The target is a BolA family transcriptional regulator from unclassified Pelagibacteraceae.

Target sequence: MDINQLSKKIENKLLNDTSIKNVKIIDNTYKHLKHNSHQKGKYHIKLEIKSEILKKTNRIQSNKVIYKILSEELKTDIHSLQISFI

Starting minibinder: SEEEELEELQEELAELIVETIKRRLSAEGVDVEGLEERIRKEVREKIRKSPPDGVVINLNLPVNIDGEEKEFEFYFEFDLSLN

In silico complex, binder last:
Amino acid sequence: MDINQLSKKIENKLLNDTSIKNVKIIDNTYKHLKHNSHQKGKYHIKLEIKSEILKKTNRIQSNKVIYKILSEELKTDIHSLQISFI
Amino acid sequence: SEEEELEELQEELAELIVETIKRRLSAEGVDVEGLEERIRKEVREKIRKSPPDGVVINLNLPVNIDGEEKEFEFYFEFDLSLN
């Protein structure tokens, strides 16, 4: 799965949650090219998530919500995930 | 108490990280049942040593697969600050 396909899938899955108003997806893979080659072909993703509900929730609980939504992608396609709530 | 709340939050974060590592190792064909205690211990140590508002975890986990040692790297970054 290329980065454009992955980004679209992430966006669709996150926006399916009515508590999330907007998602910005940033590919940071170029910053991490020195990492373990055994895991080549996986992406480093930053999400900027606009959600009044998740922004007011405990930050760990908000991260758990996102990790649950993207659990399949985190298993196979996403090597690292950084999340900011706005 | 605030100390108990911090410990609960750190445990919730540890659980999230441990479960993510286990799922990824399983996808690579690794039998994680014998590794869970070791993974949990290492994750808890890294969280305990991190600042409370900005957790960055970089783990290298050597695993023996079919007589061959392989090293898996895991990277997690959490911005826990309030805005």

Every structure and every effect on binding here is a computer prediction, not a measurement.

When L13D/E28P is modeled, the complex is strongly destabilized relative to the starting design, which is the initial running best. Beforehand, binder Leu13 in the first helix rests against target Ile60, and Glu28 in the same helix forms a salt bridge with target Lys42. The variant has no reliable placement on the target. A charge beside a hydrophobic side chain, a lost salt bridge and a helix-breaking proline could all hurt, and this variant can't separate them.

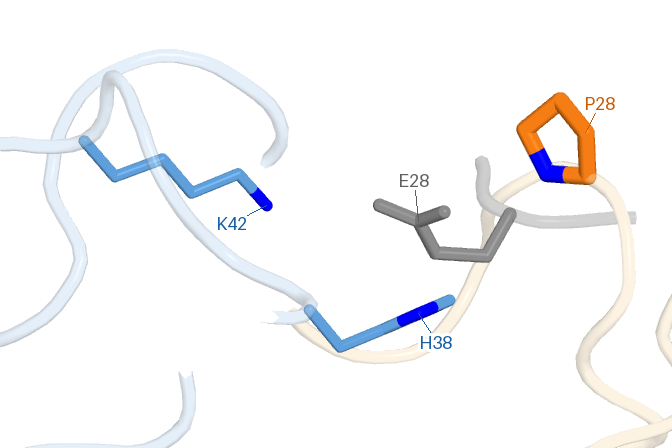
E28P overlaid on the earlier pose near target His38 and Lys42, with the old side chain gray, the new one orange and target residues blue. These views use one predicted model apiece and draw its polar contacts as dashes; a bond that most other predictions lack is treated as absent in the text.

Computationally, the binder carrying L13W binds far less favorably than the running best. Tryptophan keeps no stable contact where leucine met target Ile60, the binder shifts, and its Glu12 loses a hydrogen bond to target Gln61. Being hydrophobic apparently isn't enough here, perhaps because the indole is too bulky.

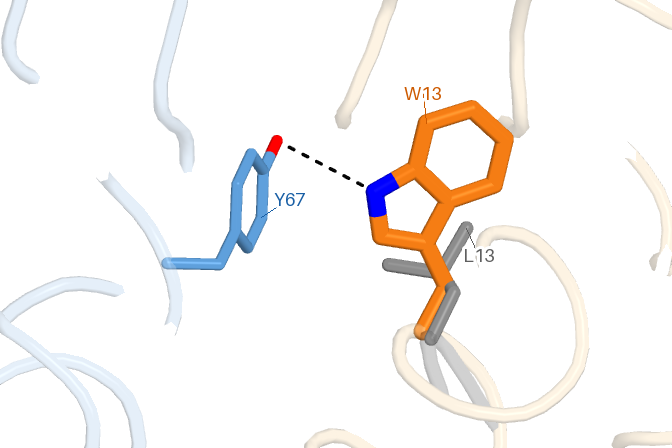
L13W with target Tyr67, the old binder overlaid on the new pose.

Checked E12S in silico; it looks like a big downgrade. Binder Glu12, in the first helix, hydrogen-bonds to target Gln61, and with serine there the model finds no convincing binding mode. Serine can hydrogen-bond too, but it lacks glutamate's reach and negative charge, either of which may matter.

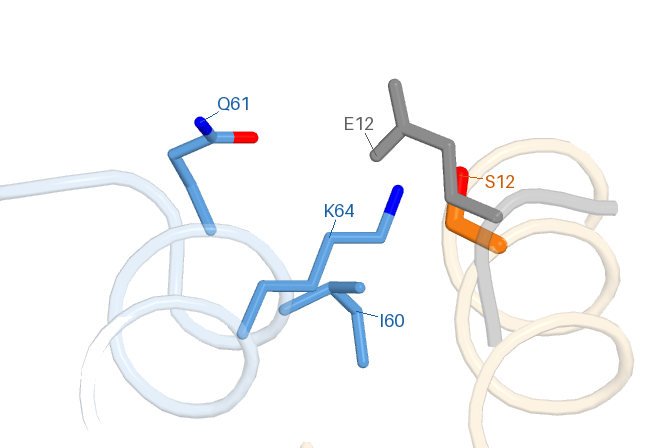
E12S with target Ile60, Gln61 and Lys64.

K70M in the binder is expected to lower affinity for the target. Lys70, on the binder's second strand, only grazes target His38, whereas methionine settles against it, and binder Glu12 picks up contact with target Ile60. These added contacts don't explain the loss.

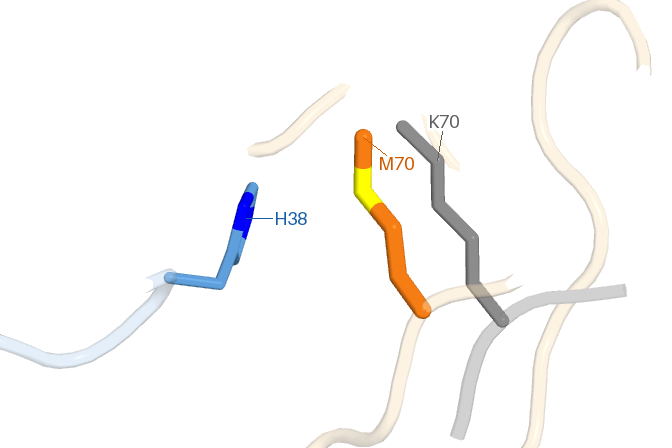
K70M beside target His38.

Under the E12R/L16F variant, interaction with the target is predicted to be strongly disfavored. In the running best, Leu16 on the binder's first helix nestles among target Asn63, Lys64 and Tyr67, one turn from the binder glutamate that bonds to target Gln61. The variant can't be placed with confidence. Phenylalanine may crowd the leucine's site, but the charge reversal at position 12 could be enough by itself.

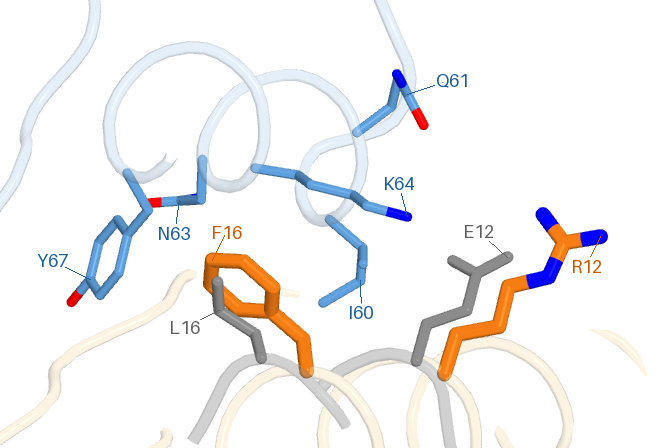
E12R/L16F with target Ile60, Gln61, Asn63, Lys64 and Tyr67.

What F78L does, basically, is sharply reduce predicted binding. Phe78, on the binder's second strand, lies against target Asn63 and Tyr67, and with leucine no trustworthy complex emerges. Since leucine is also hydrophobic, the likely missing ingredient is the broad, flat aromatic surface.

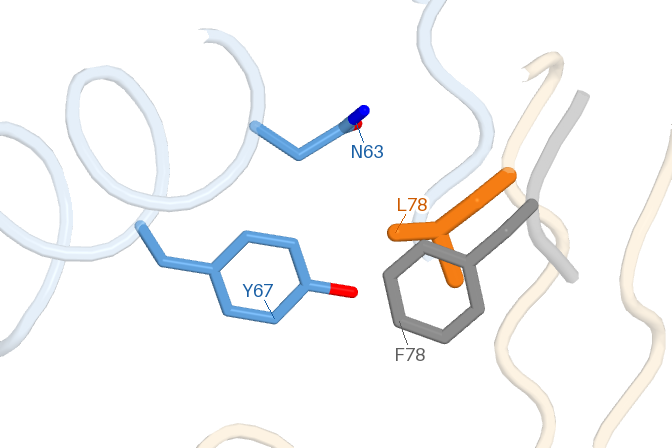
F78L with target Asn63 and Tyr67.

When L13Q is modeled, the complex is heavily destabilized. The binder leucine that met target Ile60 is gone, and the docking becomes uncertain. Glutamine and tryptophan each do badly alone, as does aspartate in a pair, which suggests that position 13 needs a nonpolar side chain of moderate size.

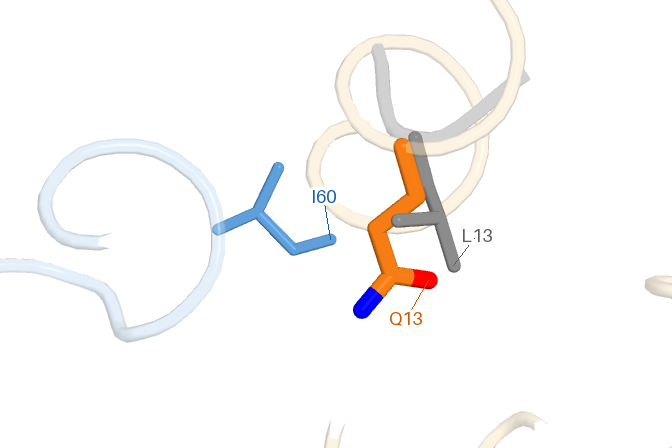
L13Q overlaid on the earlier pose beside target Ile60.

Computationally, the binder carrying E12R alone binds much less favorably than the running best. The glutamate that bonded to target Gln61 is replaced, and no dependable pose remains. A positive side chain near target Lys64 is plausibly repelled. This change is enough for a large loss without L16F, so the effect of that phenylalanine stays unknown.

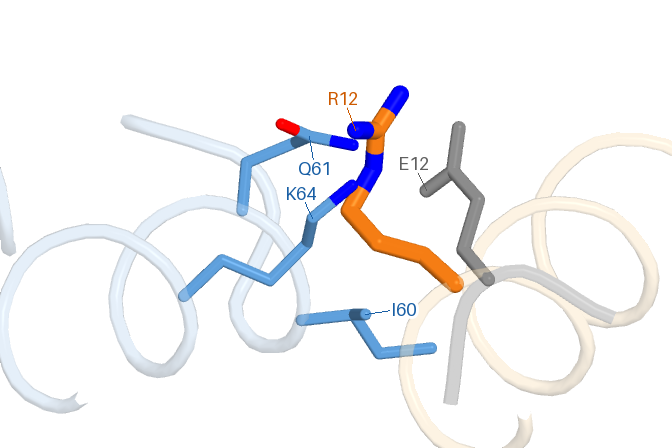
E12R overlaid on the earlier pose with target Ile60, Gln61 and Lys64.

Checked F72N in silico; it looks like a downgrade. Phe72, on the binder's second strand, leans on target His38, while asparagine finds no lasting partner. Elsewhere, binder Ile17 and Phe76 gain contact with target Tyr67, and binder Leu80 loses contact with target Arg59. The gains apparently don't make up for removing the ring next to the histidine.

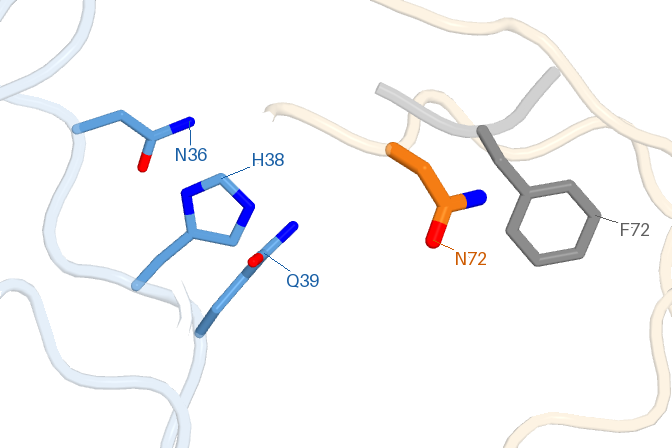
F72N with target Asn36, His38 and Gln39.

E12T/L13S in the binder is expected to lower affinity a great deal. Two short polar side chains replace the neighbors that engaged target Gln61 and Ile60, and the model can't settle on a bound arrangement. Both positions are sensitive to single changes, so either could be responsible.

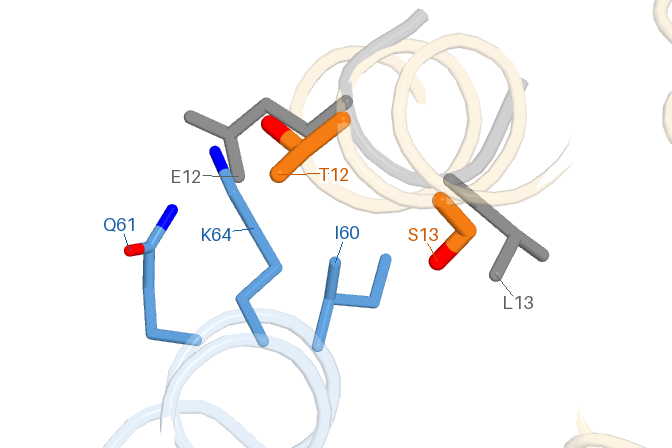
E12T/L13S overlaid on the earlier pose with target Ile60, Gln61 and Lys64.

With R24E, interaction with the target is predicted to be disfavored. Arg24, in the binder's first helix, sits near the like charge of target Lys42, but it also hydrogen-bonds to the backbone of target Leu74, Ile78 and His79. Glutamate makes a salt bridge with that lysine, touches target His38 and hydrogen-bonds to target His79. It cannot donate hydrogen bonds to backbone carbonyls, though, and the binder shifts.

In the new position, binder Glu8 and Leu9 pick up target Lys64, but binder Glu12 loses target Gln61, and binder Leu16 loses target Lys64 and Tyr67. The backbone anchor seems to be worth more than fixing the charge mismatch.

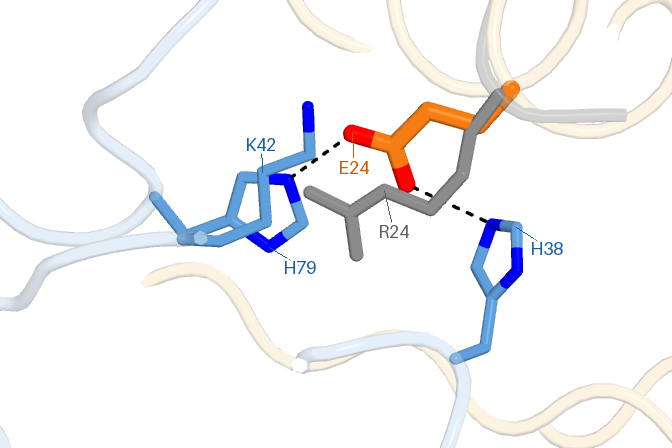
R24E with target His38, Lys42 and His79, the old binder overlaid on the new pose.

What E12A/R24K does in the model, basically, is cut binding drastically. There is no credible pose to read new contacts from. Alanine can't make binder Glu12's hydrogen bond to target Gln61, whereas lysine could in principle keep binder Arg24's bonds to the target backbone. Given the other changes at position 12, alanine is the likelier cause, though it isn't isolated here.

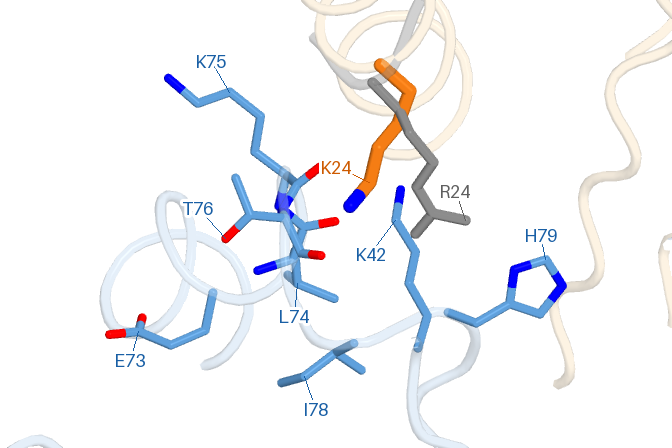
R24K overlaid on the earlier pose, with target residues including Lys42, Leu74, Lys75, Ile78 and His79.

When R23Q/K70F is modeled, the complex is destabilized. Arg23, in the binder's first helix, forms a salt bridge with target Glu72 and lies along target Lys75. Glutamine only brushes that lysine, and phenylalanine at binder position 70 makes no consistent contact. Binder Asp79 gains a salt bridge and a backbone hydrogen bond with target Arg59, but binder Leu80 loses that arginine and binder Glu12 loses target Gln61. The net loss can't be assigned to either change.

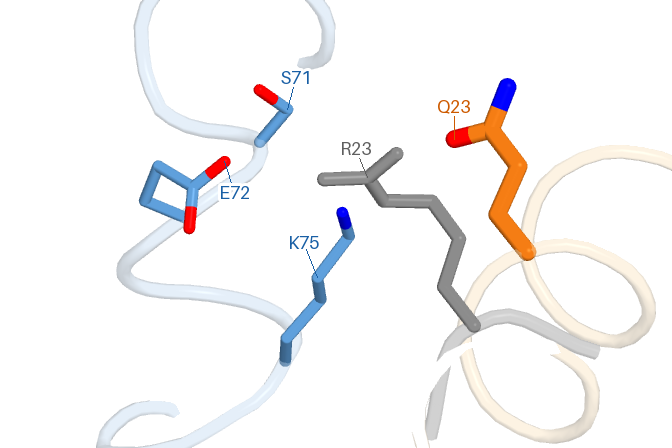
R23Q with target Ser71, Glu72 and Lys75.

Computationally, the binder carrying L82Q binds favorably compared with the running best, which until now has been the starting design. Leu82, in the binder's C-terminal loop, hardly reaches target Arg59. Glutamine rests against that arginine and hydrogen-bonds to the backbone of target Thr57 and Arg59. An amide probably suits this spot because the target offers backbone polar groups that leucine can't use. L82Q is carried forward as the new running best.

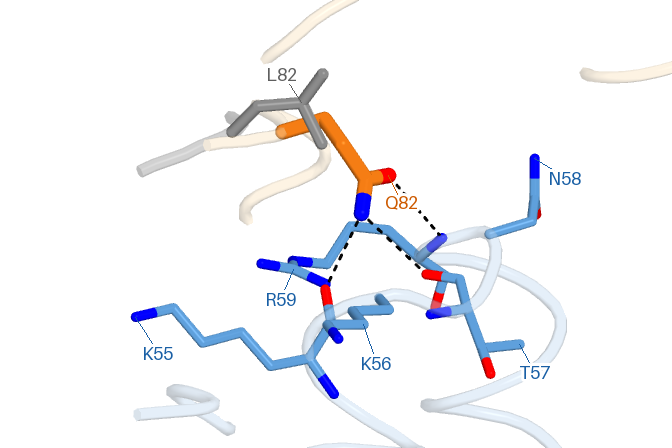
L82Q with target Lys55, Lys56, Thr57, Asn58 and Arg59.

Checked R24K/R44M in silico on top of L82Q; it looks like an upgrade. Binder Lys24 keeps the arginine's hydrogen bonds to the backbone of target Leu74, Ile78 and His79, while its packing moves from target Lys75 and His79 to Leu74 and Lys75. Position 44, in the binder's second helix, has no persistent target contact as either arginine or methionine. Elsewhere, binder Glu12 gains a salt bridge with target Lys64, and binder Arg23 loses both its salt bridge with target Glu72 and its close approach to the charge of target Lys75.

Lys24 is the change at the interface, but an indirect effect of Met44 can't be excluded. The result also fits the suspicion that alanine was the trouble in E12A/R24K. Both changes join the running best.

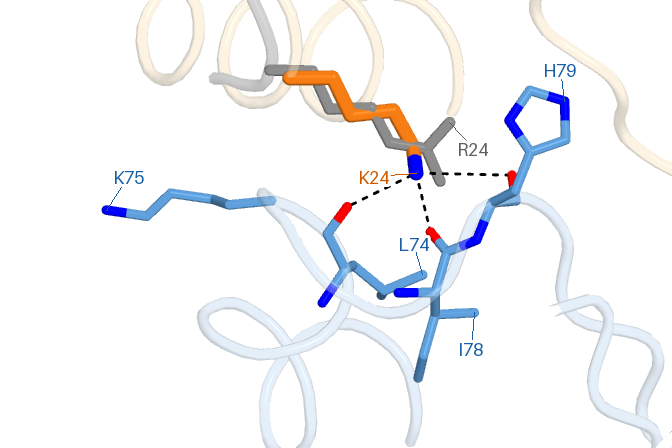
R24K with target Leu74, Lys75, Ile78 and His79.

I17V/R23M in the binder is expected to leave affinity about where it is. Position 17, in the first helix, has no regular target contact before or after. Binder Arg23 touches only target Lys75, whereas methionine spreads across target Ser71, Leu74 and Lys75. Binder Thr20 gains contact with target Tyr67, while binder Lys24 stops packing against target Lys75. These shifts may simply cancel, and neither change is kept.

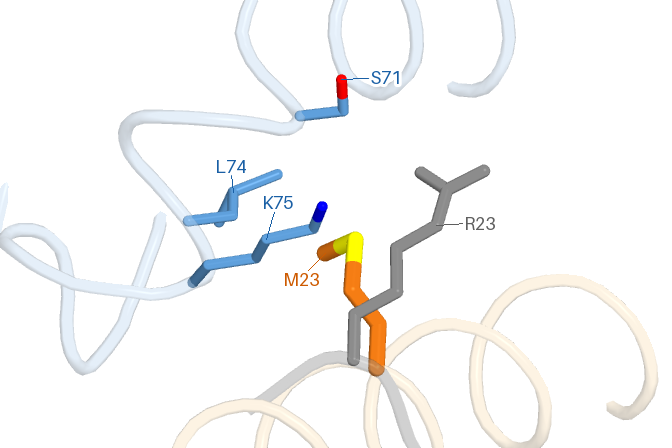
R23M with target Ser71, Leu74 and Lys75.

The best design overall is R24K/R44M/L82Q, which is predicted to bind far better than the start and has a confidently modeled interface.

Final sequence: SEEEELEELQEELAELIVETIKRKLSAEGVDVEGLEERIRKEVMEKIRKSPPDGVVINLNLPVNIDGEEKEFEFYFEFDLSQN

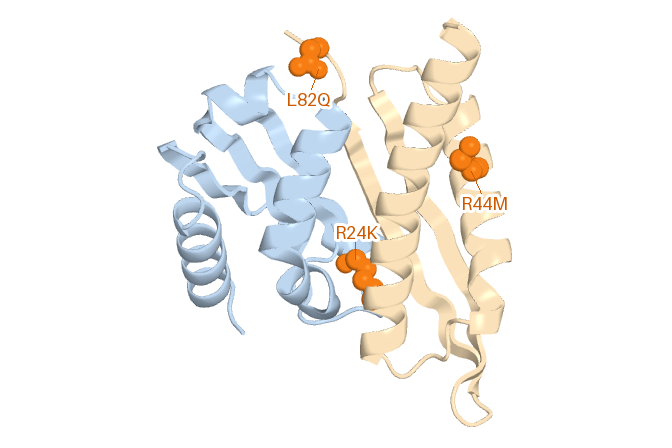
The whole final complex, with the target pale blue, the binder pale orange and the R24K/R44M/L82Q side chains as orange spheres.

What the predictions favor against this target is, first, a close fit to its helix around Ile60, Gln61, Asn63, Lys64 and Tyr67. On the binder, that means glutamate at 12 to reach the glutamine and lysine, an aromatic ring at 78, and leucine at 13, which is sensitive to change even though it isn't among the final design's direct contacts. Binder Leu9, Leu16 and Leu80 add nonpolar packing there, though none is tested alone. Phenylalanine is also preferred to asparagine at binder position 72, and lysine to methionine at 70.

They also favor side chains that hydrogen-bond to the target's backbone on either side of that patch: lysine or arginine at binder position 24 for target Leu74, Ile78 and His79, and glutamine at binder position 82 for target Lys55, Thr57 and Arg59. Binder position 23 looks more forgiving, at least toward methionine. The models argue against short or positive side chains at 12, polar or very bulky ones at 13, losing the ring at 78, and putting an acid at 24 to gain a salt bridge at the cost of the backbone anchor.